The target is a FAS1-like dehydratase domain-containing protein from Chloroflexota.

Target sequence: MAAEELKEFIGRTVETSVFEVEKEPIRRFADAVGDMNPLYWDEEYARKSRHGSIIAPPGFISSLWFTGRSVKWGPRERTTESLGPPELMAALARAGYRRIIDTGIDYEFFQPVKAGDAISSTTVVRDIMERGKDTKVAFLITETTHTNQDGRVVAKARSTTIHQ

Starting minibinder: MRRVRYDLEVEVDPEKGIVVIPLPGGRRVIVMFNRETGRPMVGFVDPDPDISERVRQKYKPTKGKKIKISVVFESEEEED

Predicted starting complex, target first:
């Protein structure tokens, strides 16, 4: 019963967003992590580089500045337990899974993100697996594909979260 | 393919907002905290912006205010 409801999400796109990459979020991230590379800070230096513009550090897409969690689901009205697409999280809650106990993320990078890019991010549920006999857990596997305005994939993130 | 693995245990303090753990070669593991929940989210920094590589991360809370983090950086060594 609960497993059947969850399985209906497999193959479904559960989240889409577009993030218009600007220099300021890039610089805020670089500052927060102590990276003073002029490719992130100096517009003239970056313009003369092979990139032709300010770029984001590798890993910027893993940051809260990029993920846009508070933007994607509206203002900060969500409860502290709401950590993903509302429909999917509600289905997990109905099946008895209330918290995330483990997170794994596999990033694949294909090209840099540049200031001025419009990055489309699409998340698809790849699998949901229930495991355990005495203490049941659900493995949620999603894949997010990040694509720039030219239709080129810049990165992929495959997430495995364990829900209990 | 070349793989470098780091296993870390990091003290969680949501009031700090972000924790940066330096690694050899200019890499960094970062821990960011959701301001609403205090829940950690783990990221990374690689100093080479031209790298096309794979990074795998696993993390979970431990007892108390610590989390365990495993990060693997994978690259095709001669194409950064």
């Amino acid at each position: 019963m609960a497993a059947e409801e969850l399985k209906e999400f497999i193959g479904r796109t559960v989240e889409t967003s577009v993030f218009e990459v600007e220099k300021e979020p890039i610089r805020r991230f670089a500052d927060a992590v102590g990276d003073m590379n002029p490719l992130y800070w100096d517009e003239e230096y970056a313009r003369k580089s092979r990139h032709g513009s300010i770029i984001a550090p590798p890993g910027f897409i893993s940051s809260l500045w990029f993920t846009g969690r508070s933007v994607k689901w509206g203002p900060r009205e969500r409860t502290t337990e709401s950590l993903g697409p509302p429909e999917l999280m509600a289905a997990l809650a109905r099946a008895g899974y209330r918290r995330i106990i483990d997170t794994g993320i596999d990033y694949e990078f294909f090209q840099p993100v540049k200031a001025g890019d419009a990055i489309s991010s699409t998340t698809v549920v790849r699998d949901i697996m229930e495991r355990g006999k005495d203490t049941k857990v659900a493995f949620l596997i999603t894949e997010t594909t990040h694509t720039n305005q030219d239709g080129r994939v810049v990165a992929k993130a495959r997430s495995t979260t364990i829900h209990q | 393919m070349r793989r470098v693995r780091y296993d870390l245990e990091v003290e969680v303090d949501p009031e700090k907002g972000i924790v940066v753990i330096p690694l050899p070669g200019g890499r960094r593991v970062i821990v960011m905290f959701n301001r609403e929940t205090g829940r950690p989210m783990v990221g990374f920094v690689d100093p080479d912006p031209d790298i096309s590589e794979r990074v795998r991360q696993k993390y979970k809370p431990t007892k108390g205010k610590k989390i365990k983090i495993s990060v693997v950086f994978e690259s095709e060594e001669e194409e950064d």

All structures and binding outcomes here are predicted, not measured.

## Round 1

The starting binder is the first template, and it receives p.Ile18Phe/p.Glu53Asp. Ile18 rests against target Ala32, and Glu53 pairs its backbone with target Phe109. Predicted binding deteriorates. No reliable pose emerges, leaving the cause unknown.

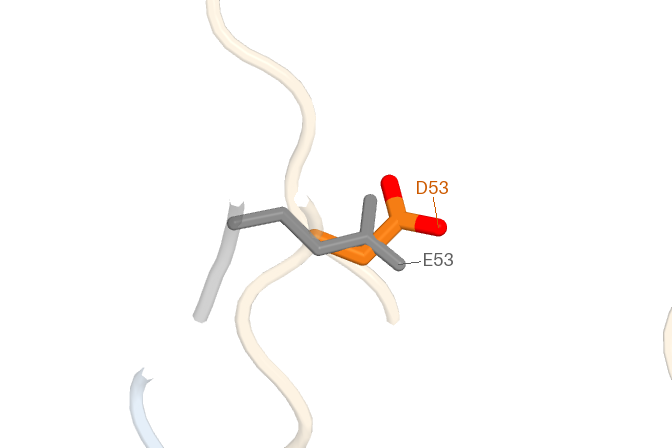
Close-up of p.Glu53Asp, old side chain gray and new orange; target residues, blue elsewhere, are too distant to appear. These views use one predicted model apiece and draw its polar contacts as dashes; only those that persist from model to model count as bonds in the text.

## Round 2

In p.Glu53Phe/p.Arg54Lys/p.Gln57His, Glu53 and Gln57 start out backbone-paired with target Phe109 and Ile105, while Arg54 forms salt bridges to target Asp106 and Glu108. The modelled hold becomes looser. Phe53 adds packing on target Pro58 and Phe109, and His57 on Ile105 and Tyr107, but Lys54 makes neither salt bridge, a loss that may outweigh the gains.

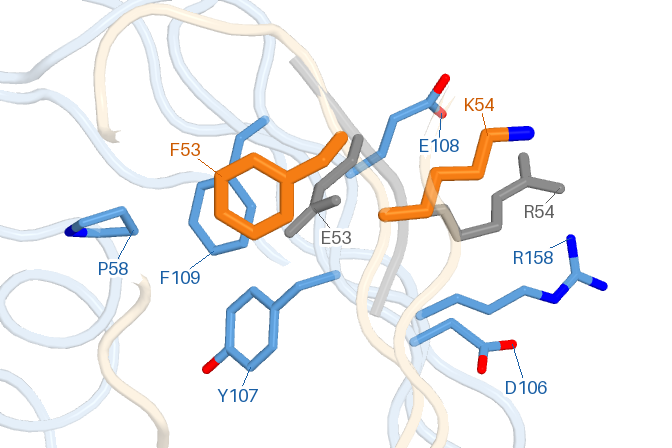
p.Glu53Phe/p.Arg54Lys with target Pro58, Asp106, Glu108 and Phe109.

## Round 3

The pair p.Glu36Asp/p.Arg54Ile alters Glu36, which touches target Arg76, and the salt-bridging Arg54. There is reason to expect much weaker binding. No pose is dependable, although isoleucine plausibly suits the target's two acids poorly.

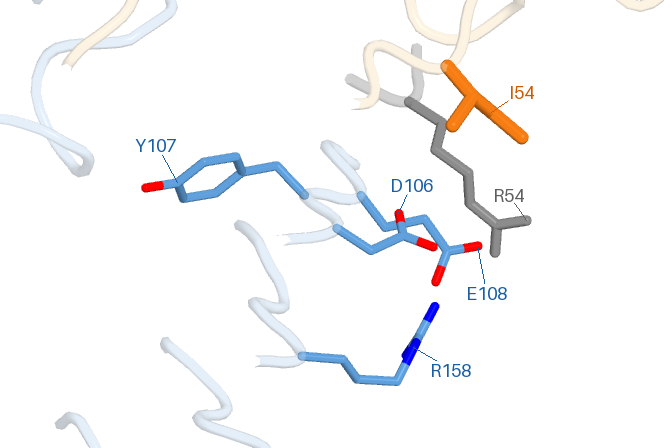
p.Arg54Ile, overlaid on the template's pose, near target Asp106 and Glu108.

## Round 4

Before p.Met41Lys/p.Ser52Pro/p.Glu53Phe, Met41 lies against target Ser63 and Leu64, Ser52 grazes target Phe109 and Phe110, and Glu53 offers its backbone bond. The predicted effect is favorable, and this variant becomes the template.

Lys41 hydrogen-bonds to the backbone of target Ser62, and Pro52 remains peripheral. Phe53 keeps the backbone pairing while covering target Pro58 and Phe109, nonpolar surfaces suited to an aromatic ring. Binder Arg39 also gains a salt bridge to target Asp102. Phe53 appeared in round 2 as well, so it cannot take sole credit.

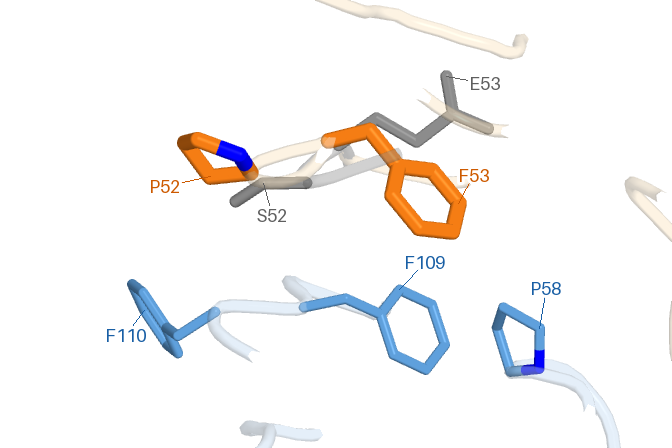
p.Ser52Pro/p.Glu53Phe with target Pro58, Phe109 and Phe110.

## Round 5

Consider p.Arg28Met/p.Arg39Lys/p.Lys41Glu. Arg28 bonds to the target backbone at Val33 and Gly34, Arg39 bridges to target Asp102, and Lys41 bonds to target Ser62. The change is predicted to hurt binding badly. Met28 and Glu41 merely pack on target Val33 and Leu64, while Lys39 trades the salt bridge for a backbone bond to target Ile100. The lost polar anchors probably matter.

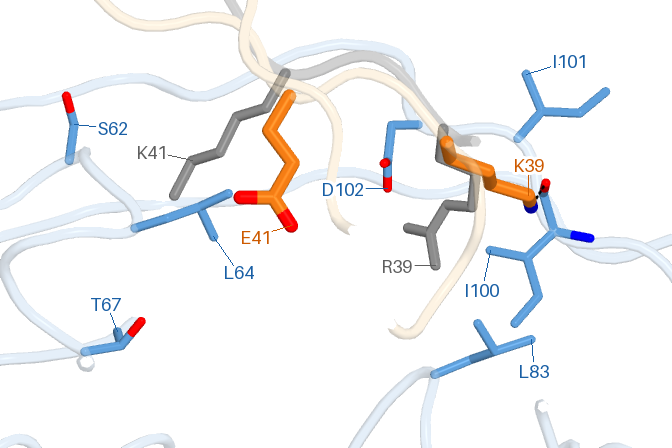
p.Arg39Lys/p.Lys41Glu with target Ser62, Leu64, Ile100 and Asp102.

## Round 6

Next comes p.Met32Ile/p.Pro47Glu/p.Val55Lys. Met32 contacts target Ser63 and Leu64, while the backbones of Pro47 and Val55 bond to target Asn37 and Tyr107. Against the template, the variant loses heavily on predicted affinity. Without a trustworthy pose, no substitution can be singled out.

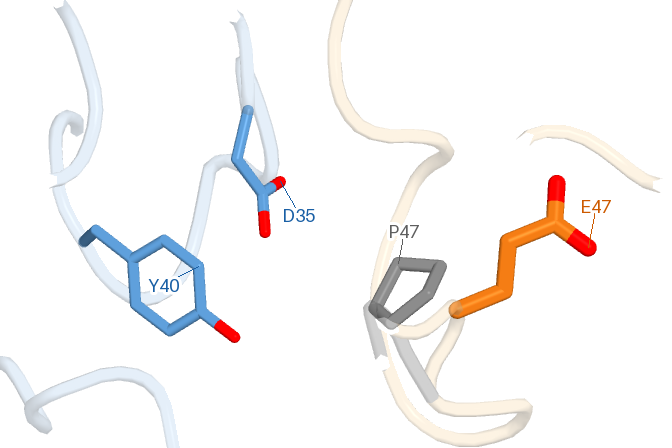
p.Pro47Glu, overlaid on the template's pose, near target Asp35 and Tyr40.

## Round 7

In p.Ile18Tyr/p.Phe44Thr, Ile18 only brushes target Ala32 and Val33, whereas Phe44 nestles among target Pro58, Gly59, Tyr107 and Phe109. Computed binding deteriorates. Tyr18 packs on target Ala32, and Thr44 makes just a backbone bond to target Gly59. Threonine is probably too small to replace the ring.

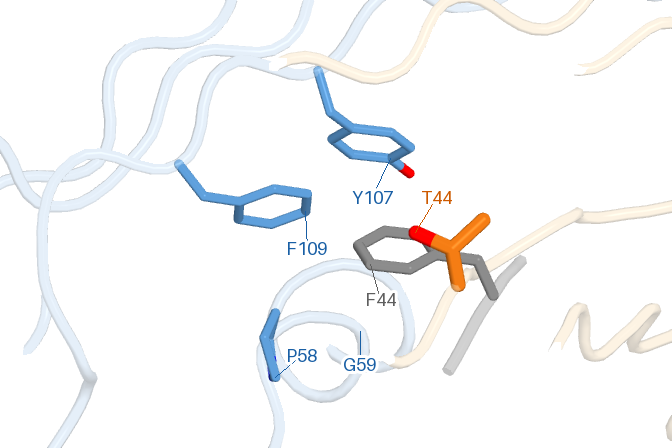
p.Phe44Thr with target Pro58, Gly59, Tyr107 and Phe109.

## Round 8

The pair p.Arg54Tyr/p.Tyr59Thr replaces Arg54, now resting on target Glu108, and Tyr59, which covers target Asp102 and Gly104 and pairs with Thr103. The predicted hold is far looser. Tyr54 hydrogen-bonds to target Glu108, but Thr59 retains only the backbone pairing, and binder Arg39 loses its salt bridge. This end of the interface may need a broad side chain.

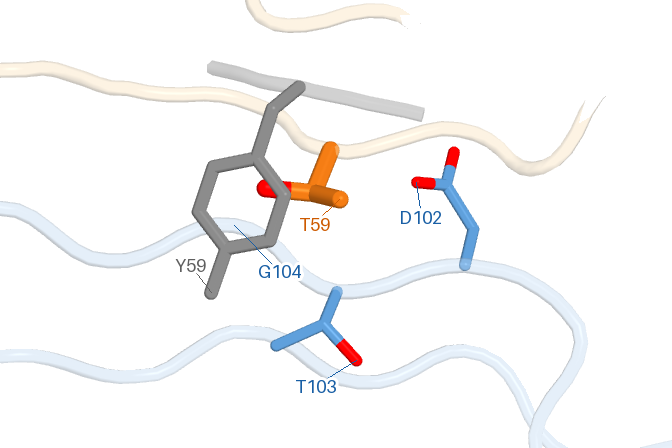
p.Tyr59Thr with target Asp102, Thr103 and Gly104.

## Round 9

With p.Arg39Gln/p.Phe44Glu/p.Gln57Val, the residues replaced are Arg39, bridged to target Asp102, Phe44 in its nonpolar niche, and Gln57, packed and paired with target Ile105. Weaker binding is expected. The pose shifts: Gln39 cannot form the salt bridge, Val57 keeps only its backbone bond, and Glu44 approaches target Asp35. Charge repulsion likely compounds the lost packing.

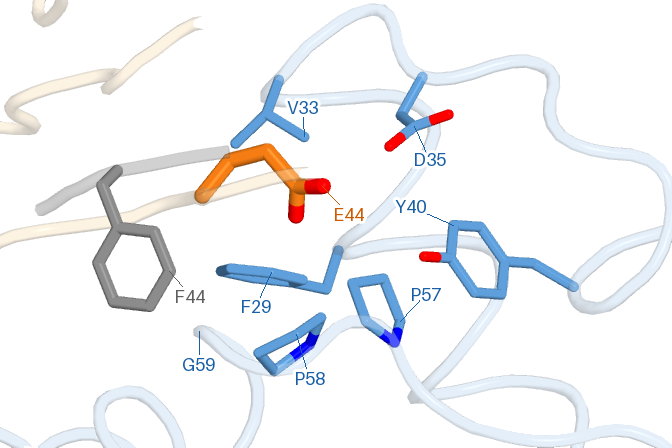
p.Phe44Glu with target Asp35, Pro58 and Gly59.

## Round 10

The set p.Phe44Leu/p.Val45Ile/p.Pro52Ser changes Phe44 again, together with Val45, against target Val33 and Asp35, and Pro52, skimming target Phe109 and Phe110. The prediction is strongly unfavorable. Leu44 touches target Ser62 instead of the niche, while Ile45 and Ser52 bond to the target backbone at Gly59 and Phe109. These bonds apparently cannot repay the lost packing.

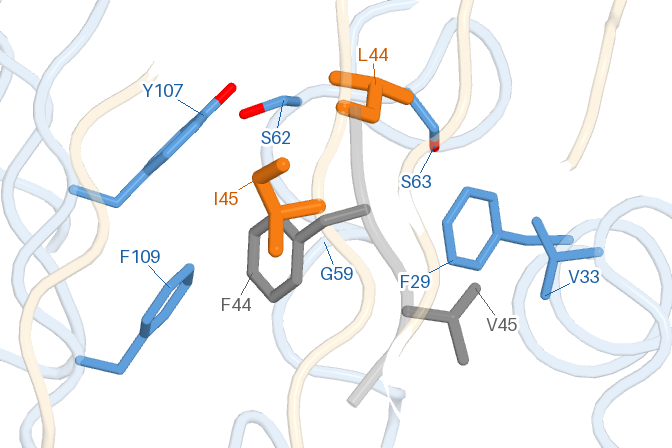
p.Phe44Leu/p.Val45Ile with target Val33, Gly59, Ser62 and Phe109.

## Round 11

Consider p.Gly43Ser/p.Val45Asp. Gly43 lies at the edge of target Ser62, and Val45 contacts target Val33 and Asp35. The change is predicted to help binding, and the variant becomes the template.

Ser43 still makes little contact. Asp45 packs on target Phe29 and Gly59 and hydrogen-bonds to the Gly59 backbone. That fit may offset the nearby negative charge of target Asp35, although neither substitution is tested alone. Binder Ile18 now reaches target Trp65, while binder Phe44 leaves target Pro58.

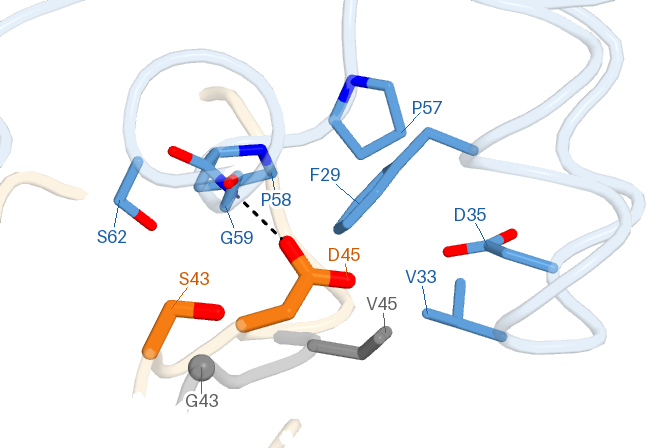
p.Gly43Ser/p.Val45Asp with target Phe29, Asp35, Gly59 and Ser62.

## Round 12

Before p.Ile18Pro/p.Phe44Leu/p.Lys58Met, Ile18 packs on target Trp65, Phe44 only skirts target Gly59 and Ser62, and Lys58 grazes target Thr103 and Gly104. The variant falls far behind the template on predicted affinity. The pose moves, and all three new residues make scant contact. Proline may both forfeit the tryptophan contact and distort the binder's strand.

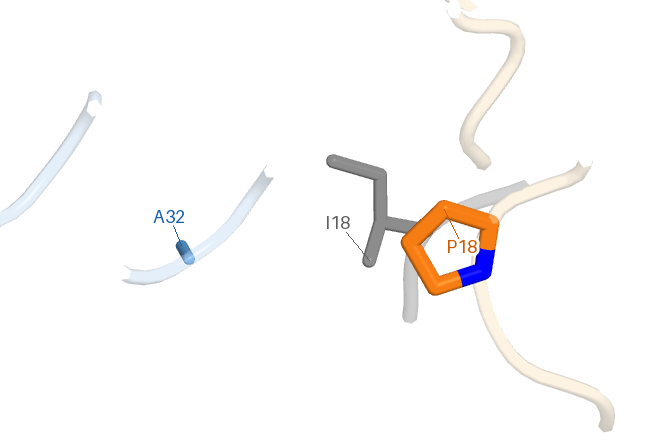
p.Ile18Pro near target Ala32, with the template overlaid on the new pose.

## Round 13

The set p.Arg39Lys/p.Asp45Glu/p.Phe53Leu alters Arg39 at target Ile100 and Asp102, Asp45 at target Phe29 and Gly59, and Phe53 at target Pro58, Tyr107 and Phe109. Modelled binding deteriorates sharply. Lys39 loses the salt bridge, Glu45 keeps the Gly59 bond but packs on target Pro57 instead, and Leu53 retains only backbone pairing. Similar chemistry seems insufficient when shape changes.

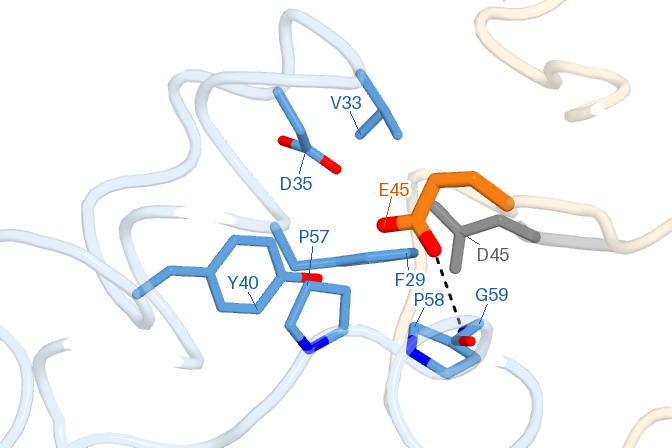
p.Asp45Glu with target Phe29, Asp35, Pro57 and Gly59.

## Round 14

In p.Asp45Leu/p.Arg54Gln, Asp45 starts out bonded to target Gly59, and Arg54 rests on target Glu108. The computed hold is much looser. Gln54 preserves that contact, while Leu45 packs on target Val33, Asp35 and Pro57 without the hydrogen bond. Losing this bond, or the positive charge beside Glu108, could be responsible.

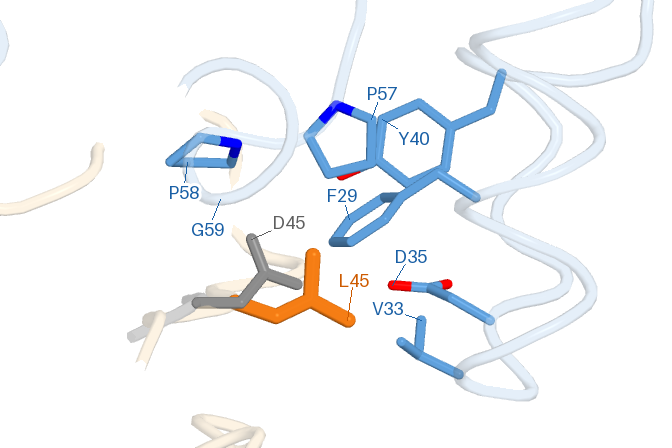
p.Asp45Leu with target Val33, Asp35, Pro57 and Gly59.

## Round 15

The pair p.Ile21Val/p.Arg54Lys replaces Ile21, which has no consistent target contact, and Arg54, beside target Glu108. Binding is expected to be neither stronger nor weaker, so the template stays. Val21 remains uninvolved, and Lys54 keeps the contact and charge. Unlike in round 2, Arg54 has no salt bridges to lose, which may explain the tolerance.

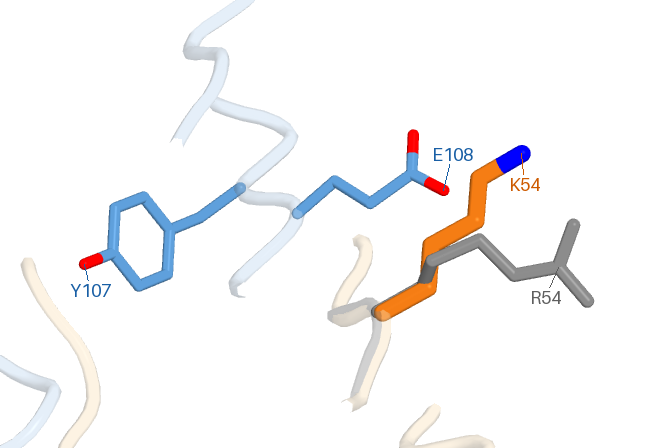
p.Arg54Lys with target Tyr107 and Glu108.

## Round 16

Before p.Met32Gln/p.Arg56Met, Met32 packs on target Ser63 and Leu64, and Arg56 on target Asp106. The predicted effect is unfavorable. Gln32 bonds to the backbone of target Leu64 and touches Trp65, while Met56 still meets Asp106. Binder Asp45, however, loses its contacts with target Phe29 and Gly59, a possible indirect cost.

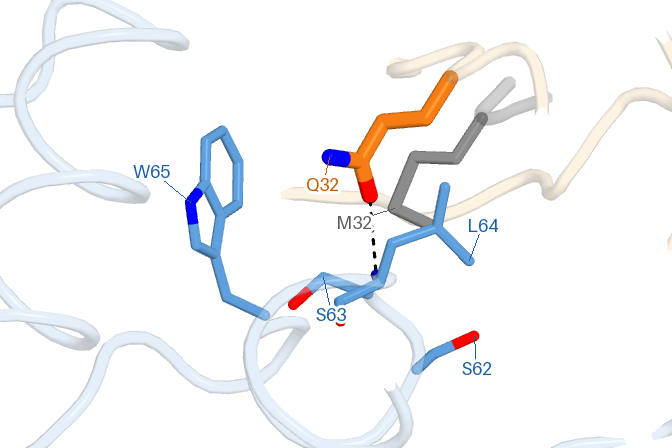
p.Met32Gln with target Ser63, Leu64 and Trp65.

## The final design

The best design is the round 11 template, carrying p.Met41Lys/p.Gly43Ser/p.Val45Asp/p.Ser52Pro/p.Glu53Phe. It is predicted to bind far better than the starting binder, with a confidently modelled interface.

Final sequence: MRRVRYDLEVEVDPEKGIVVIPLPGGRRVIVMFNRETGRPKVSFDDPDPDIPFRVRQKYKPTKGKKIKISVVFESEEEED

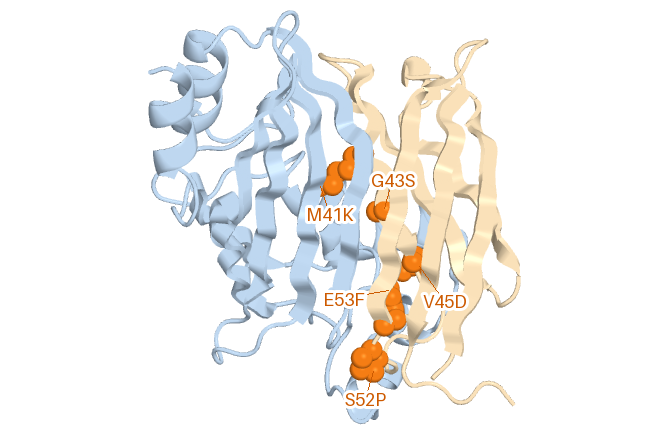
The final complex, target pale blue and binder pale orange, with substituted side chains as orange spheres.

The predictions favor a binder strand whose positions 53, 55, 57 and 59 pair with the backbone of target Phe109, Tyr107, Ile105 and Thr103, with aromatic side chains at 53 and 59. They favor arginine at 39 for target Asp102, lysine at 41 for target Ser62, aspartate at 45 for target Gly59, and a positive residue at 54 beside target Glu108. Binder Arg28 and Asp50 add salt bridges to target Asp35 and Arg50, while nonpolar residues at 18, 20, 30 and 32 cover target Trp65, Val33 and Leu64.

The models argue against shortening Arg39, removing the rings at 53 or 59, or putting proline at 18. Phe44 also seems worth keeping despite its slight final contact, since every variant replacing it fares worse. Because substitutions always come in groups, each preference remains an inference.